# Designing a minibinder against cellobiose-specific component IIB

The target is the cellobiose-specific component IIB of the phosphotransferase system, from Enterobacterales.

Target sequence: MKSILLICNEGMSTGYLCNKMNEVAQTENIDAKAWAIPESALEGHYRTADVIMVGPQISYLLDSIRQRVNNEIPVGAINPVDFGRINAKAVLDHALSLTDKQAAS

Starting binder: SNFSFARGQDTMRLLLDDFLNGDFPPIDQAIFGRFILEYARSVLRKVSREQQREFMERNADDFRRVAEKLQ

A model of the two together, with the target as the first chain:
């Protein structure tokens, strides 16, 4: 099961998107789980994640977040259009594509 | 790819058009509208002072309309 960790500065929108992503995974029989934490909790939780998806509002922190996880986990920014439209399928597919690229190396 | 003012403005235009012309359930509308305003702040952090003025001039009326729709 792929563990997809979402980090954003707005808990309600992140939680809503996570719920929609998990609904898509269940419906399409994709072995993945999305979950969310506040950005401040990153260090205590990231080691169980296979990929980190960063909310577009805080994408300016992307390099900092990569350093904070010791470059051990792939980190990507959620596409702003997908986030706004709550396009859970696109966000899920993007997250999974990042785990595939890491596996190839 | 790299962020640019042009990409940030193009993305903002797409978001604003979708939100202002769309009809959404109340929870979705609140989330989308709040995201638009937060995304605008993220663009403003990344651009020059001259670009900030241009960004606001292009979008300020629509930001007001977003805020009104969120009331």
């Amino acid at each position: 099961m792929k563990s997809i960790l979402l980090i954003c500065n707005e808990g309600m929108s992140t939680g809503y998107l996570c719920n929609k992503m998990n609904e898509v995974a269940q419906t399409e029989n994709i072995d993945a789980k999305a979950w969310a934490i506040p950005e401040s909790a990153l260090e205590g939780h990231y080691r169980t994640a296979d990929v980190i998806m960063v909310g577009p509002q805080i994408s300016y922190l992307l390099d900092s977040i990569r350093q904070r996880v010791n470059n051990e986990i792939p980190v990507g920014a959620i596409n702003p259009v997908d986030f706004g439209r709550i396009n859970a399928k696109a966000v899920l597919d993007h997250a999974l594509s990042l785990t595939d690229k890491q596996a190839a190396s | 790819s790299n962020f640019s003012f042009a990409r940030g403005q193009d993305t903002m235009r797409l978001l604003l058009d979708d939100f202002l012309n769309g009809d959404f359930p109340p929870i979705d509308q609140a989330i989308f509208g709040r995201f638009i305003l937060e995304y605008a702040r993220s663009v403003l952090r990344k651009v020059s002072r001259e670009q900030q003025r241009e960004f606001m001039e292009r979008n300020a009326d629509d930001f007001r309309r977003v805020a009104e729709k969120l009331q």

Every structure and binding effect described here is a computational prediction, not a measurement.

## Helix 2 and its neighbors

Step 1 applies D28G, I31M, Y39F and K46R to the starting binder, our first incumbent, and ranks far worse. In the incumbent, loop residue D28 hydrogen-bonds to target Y16, while on helix 2, I31 lies against target S13, Y16 and I86, and Y39 against target P80. The variant cannot be placed reliably, perhaps because two neighbors of target Y16 change together.

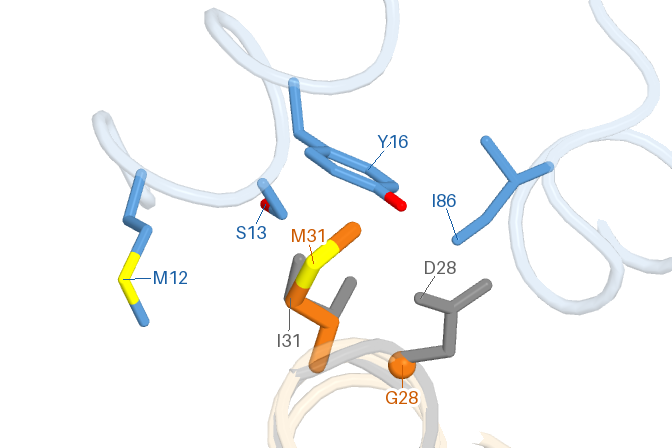
I31M and D28G near target S13, Y16 and I86, with old side chains in gray, new ones in orange and target residues in blue. Here and below, any dashes link polar atoms that lie close in one sampled model; the text follows the consensus of the predictions, so the two can differ.

Step 2 combines F32G, F35V, E38R and R45M, all on helix 2, and is strongly disfavored by the calculation. Binder F32 rests on target G84, and F35 spreads over target P56, Q57, P80, F83 and G84. Removing both rings probably costs too much buried surface, and no dependable complex emerges.

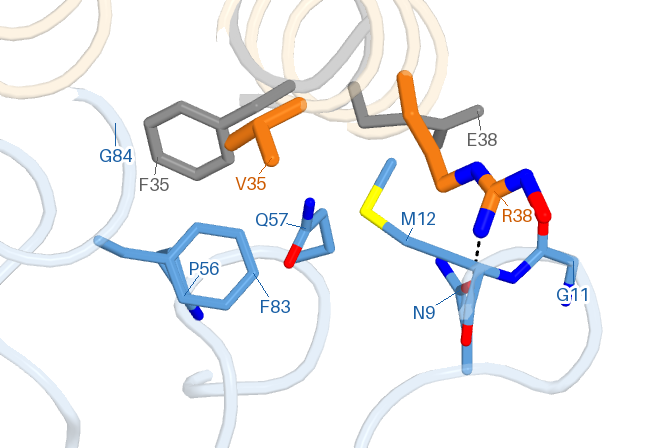
F35V and E38R beside target P56, Q57, F83 and G84.

In step 3, T11F, D28I, F32E and Y39F have a large negative predicted effect, leaving the binder's position uncertain. T11, on helix 1, meets target P80, where a ring may be too bulky. F32E also puts a charge where an aromatic face covered target G84.

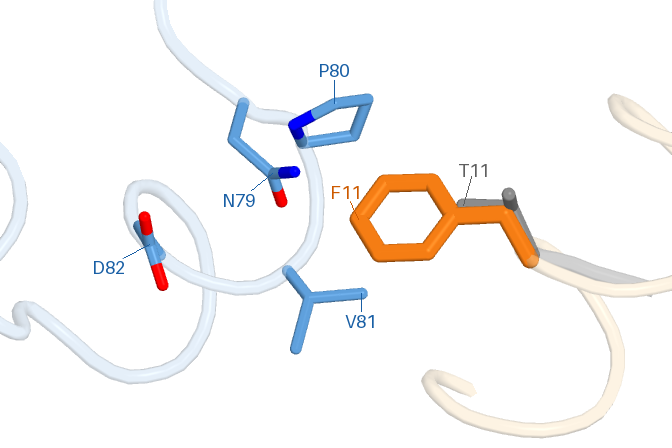
T11F next to target N79, P80, V81 and D82.

Step 4, G22N in the loop and S42T on helix 2, ranks far better and becomes the incumbent. N22 grazes target R85, whereas glycine had no lasting contact, and T42 extends serine's light touch on target Q57 to N9 and Y60. Elsewhere, binder F3 settles against target Y60 and K46 hydrogen-bonds to it. The mutated residues' own contacts hardly explain so large a gain, which may be indirect.

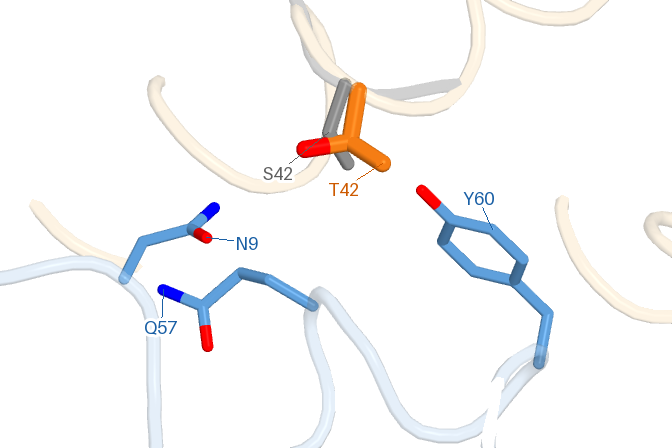
S42T with target N9, Q57 and Y60.

## Helix 1 and the helix 2 face beside it

Step 5 makes L15G, D18E and D28A, and the calculation strongly disfavors it. On helix 1, L15 covers target P80 and V81, and D18 forms a salt bridge with target R85. The variant has no trustworthy placement. Glycine removes a hydrophobic side chain and tends to destabilize helices, making L15G a plausible contributor.

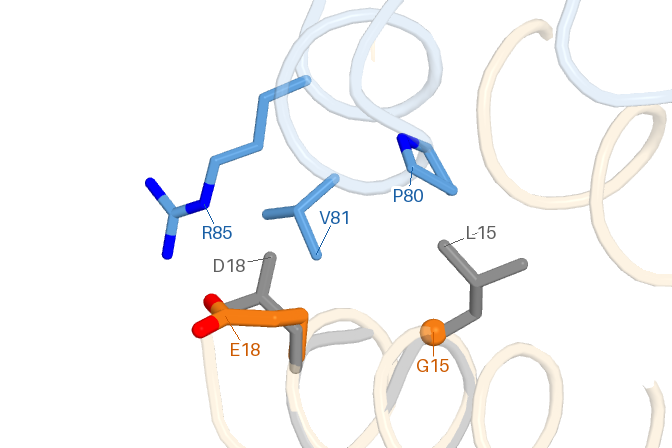
D18E and L15G facing target P80, V81 and R85.

With L15F, I31E and R34P, step 6 ranks far worse, and its binding mode is unresolved. Glutamate brings charge to the position that nestled against target Y16 and I86. Proline replaces an arginine that leaned on target M12, and may also distort helix 2.

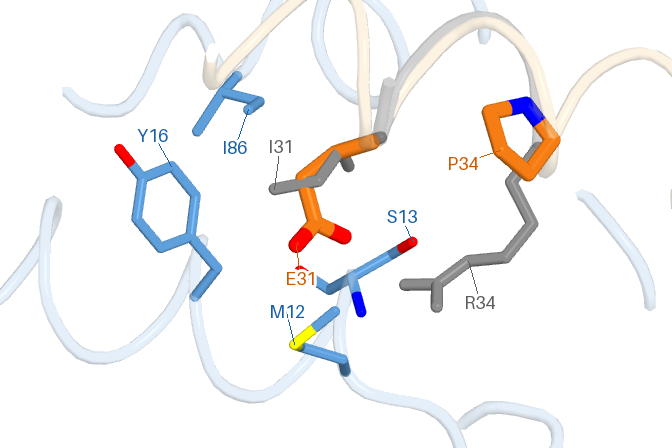
I31E and R34P near target M12, S13, Y16 and I86.

Step 7 introduces L15M, D18R, F32S and R34K. The predicted effect is strongly negative, with no convincing complex. Arginine at position 18 would face the like charge of target R85, and serine cannot cover target G84 and R85 as F32 does. Either could matter more than the two conservative mutations.

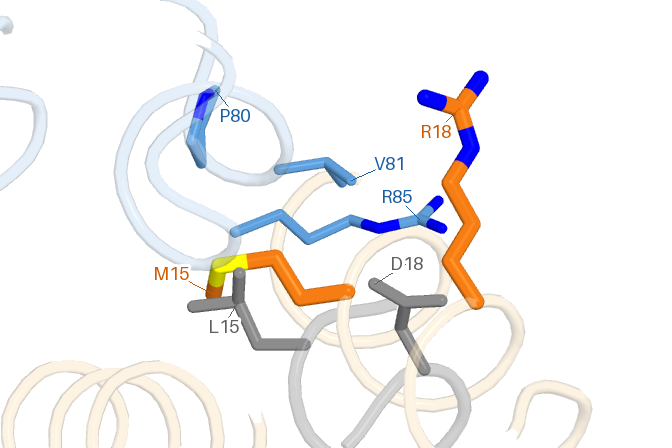
L15M and D18R opposite target P80, V81 and R85.

## The edge around target Y60

Step 8 pairs F3N with Y39T and ranks far worse. In the incumbent, F3 in the N-terminal loop lies against target Y60, and Y39 against target P56 and Q57. Small polar side chains probably cannot fill the space of these rings, and the variant finds no reliable position.

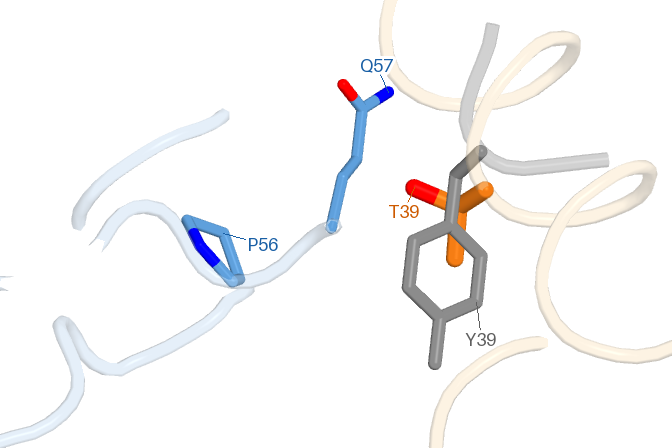
Y39T beside target P56 and Q57.

Step 9, N2W with K46M, ranks about the same, so the incumbent stays. Previously without a partner, position 2 now reaches target S59. M46 still touches target Y60 but gives up lysine's hydrogen bond. Binder F3 loses target Y60, while T42 gains a hydrogen bond to the backbone of target Q57, so gains and losses may cancel.

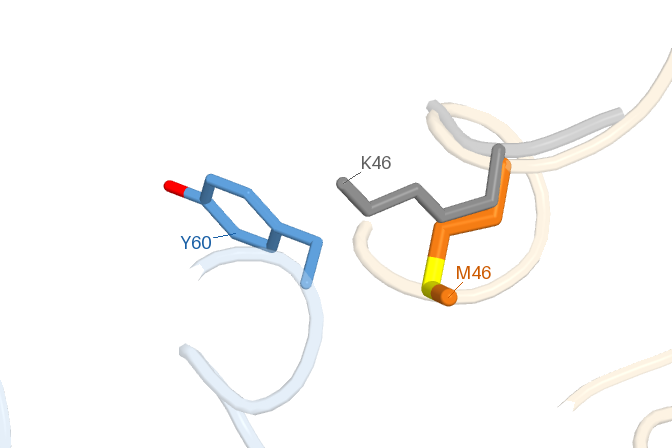
K46M next to target Y60.

## The patch around target V81 and R85

In step 10, D18L and R34F are disfavored by the calculation. L18 still lies along target R85 but cannot form the salt bridge, and F34 loses arginine's contact with target M12. Binder F3, L15 and F24 each lose a contact too. Hydrophobic contact seems a poor substitute for the charge pair, though R34F may share the cost.

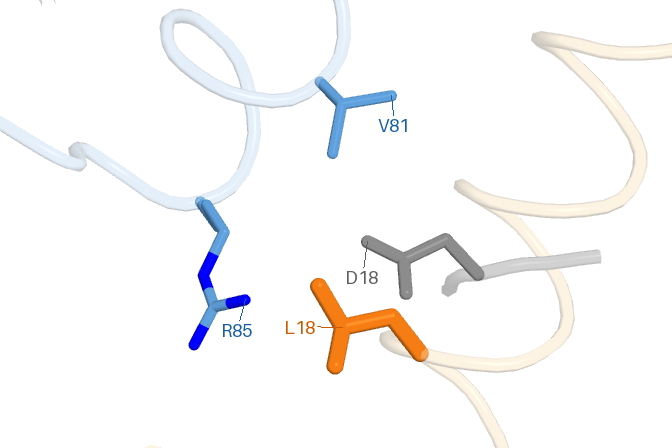
D18L with target V81 and R85.

L14P, L15R and R34N make up step 11, which ranks far worse and yields no credible placement. Binder L14 only brushes target V81, but proline there could disrupt helix 1. L15R puts a charge against the nonpolar target P80 and V81.

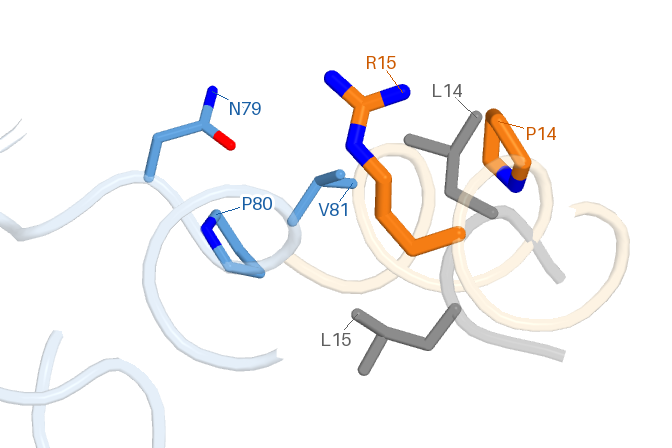
L15R and L14P near target N79, P80 and V81.

For step 12, D18W with K46Y, the predicted effect is negative. The rings keep contact with target R85 and Y60 respectively, but the salt bridge and hydrogen bond disappear, and the binder shifts. Since step 9 tolerated losing that hydrogen bond, the salt bridge or the added bulk is the likelier cause.

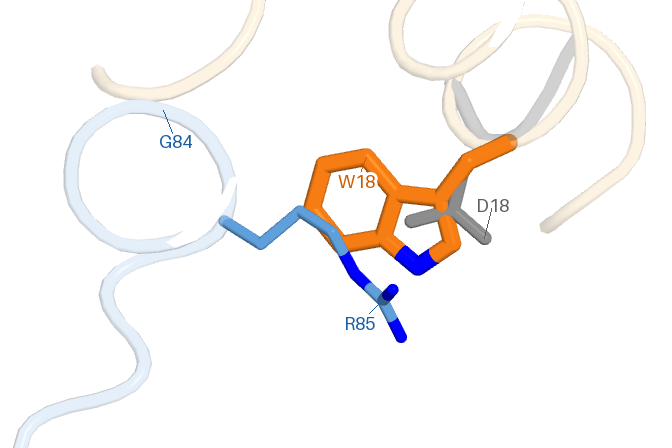
D18W beside target G84 and R85.

## The loops and the middle of helix 2

Step 13 brings N2D, I27W, F32Y and R45M, and is favored by the calculation, so all four enter the incumbent. Loop residue W27 keeps isoleucine's contact with target Y16, and Y32 keeps phenylalanine's with target G84 and R85. Positions 2 and 45 have no lasting partner before or after, while binder L14 closes onto target V81. Larger aromatics may fit better, but the contacts single out no mutation.

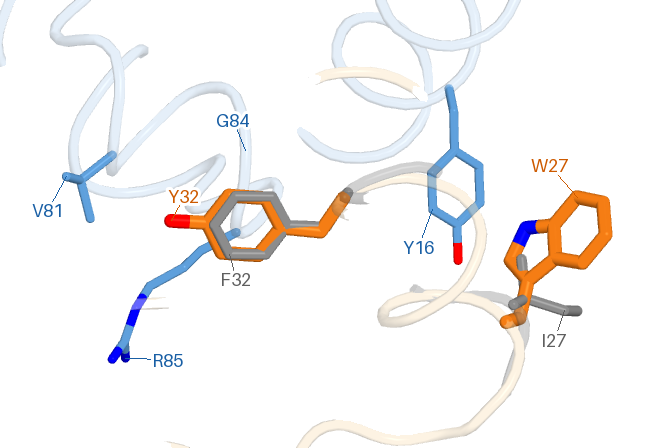
F32Y and I27W among target Y16, V81, G84 and R85.

Step 14, S1D and F24L, leaves the ranking essentially unchanged and is not kept. The formerly free N-terminal position now meets target L61 and hydrogen-bonds to the backbone of target S64, but sits near the like charge of target D63. In the loop, L24 only skims target R85, where F24 made fuller contact. These changes plausibly offset each other.

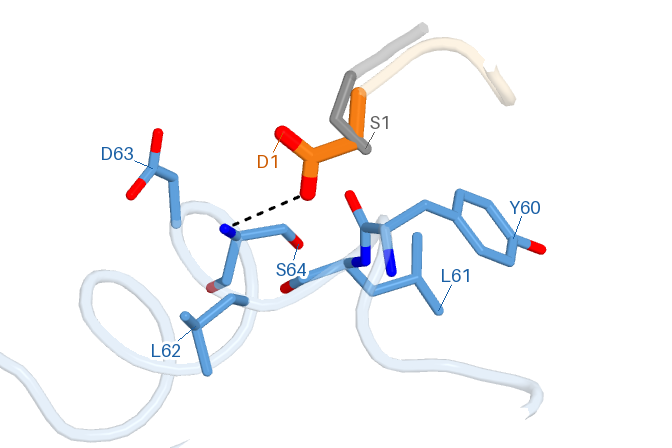
S1D alongside target L61, D63 and S64.

Step 15 tries T11F, Y32N and F35V and ranks far worse, with no well-defined complex. As in step 2, both helix 2 rings over target G84 are removed. This supports a need for aromatics there, although crowding of target P80 by F11 could contribute.

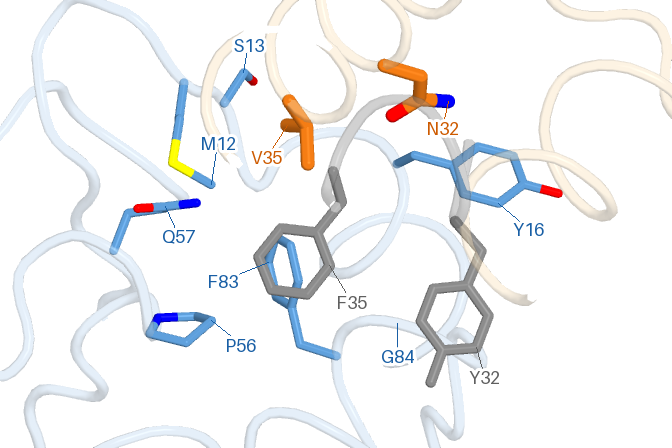
F35V and Y32N near target P56, Q57, F83 and G84.

In step 16, D28W, F35T and K46V have a strongly negative predicted effect. Position 28 trades a faint contact with target Y16 for target R85, I86 and a hydrogen bond to the G84 backbone. T35 hydrogen-bonds to target Q57 but loses target G84, V46 scarcely reaches target Y60, and binder I31 leaves target Y16 and I86. The new polar contacts apparently cannot repay the lost packing.

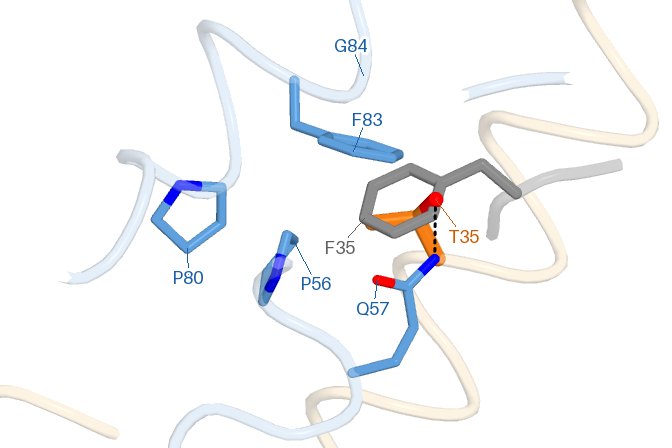
F35T with target P56, Q57, P80, F83 and G84.

Step 17, with D2N, F24D and E38S, ranks better and replaces the incumbent. On helix 2, E38 hydrogen-bonded to target Q57 but sat near the negative target E10. S38 keeps a hydrogen bond to target Q57 and adds one through its backbone, without that repulsion. D24 lets go of target R85, binder W27 moves there from target Y16, and N2 grazes target Y60. Charge relief is a reasonable explanation, though E38S is never tested alone.

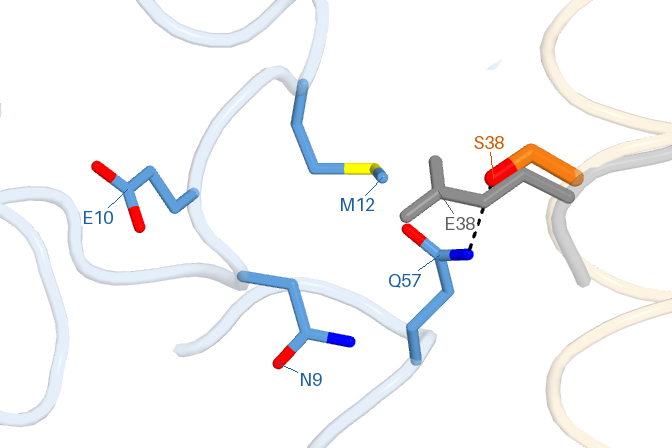
E38S near target N9, E10, M12 and Q57.

## The whole interface

The step 17 design is the best overall and ranks far better than the start. It carries G22N, F24D, I27W, F32Y, E38S, S42T and R45M, with position 2 back to asparagine.

Final binder: SNFSFARGQDTMRLLLDDFLNNDDPPWDQAIYGRFILSYARTVLMKVSREQQREFMERNADDFRRVAEKLQ

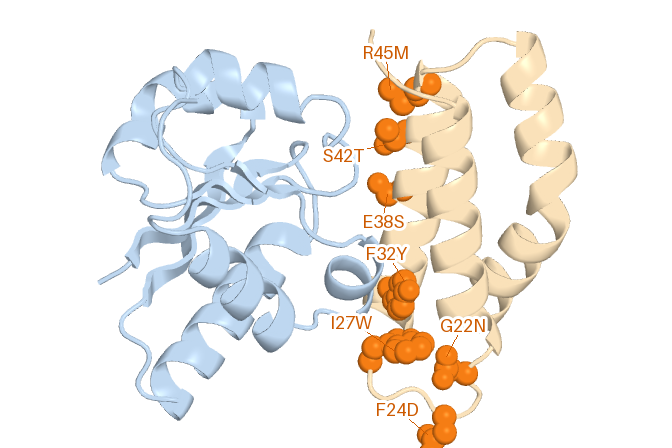
The final complex, with the target in pale blue, the binder in pale orange and side chains that differ from the start as orange spheres.

Because the mutations come in groups, the preferences of single positions are inferences. The predictions favor an aromatic center, with F35 over target P56, F83 and G84, and tyrosine or phenylalanine at 32 over target G84 and R85. Around it they favor nonpolar L15 on target P80 and V81, I31 on target Y16 and I86, a compact T11 by target P80, and the rings of Y39 and F3 on target P56 and Y60 respectively.

Among polar contacts, they favor D18 paired with target R85, and the small hydroxyl residues S38 and T42 at target Q57. K46 hydrogen-bonds to target Y60, though methionine appears tolerable there. They disfavor variants that shrink the central rings, put charge at 15, 31 or 32, give up the salt bridge, or place proline in either helix. An acidic side chain near target E10 is probably also best avoided.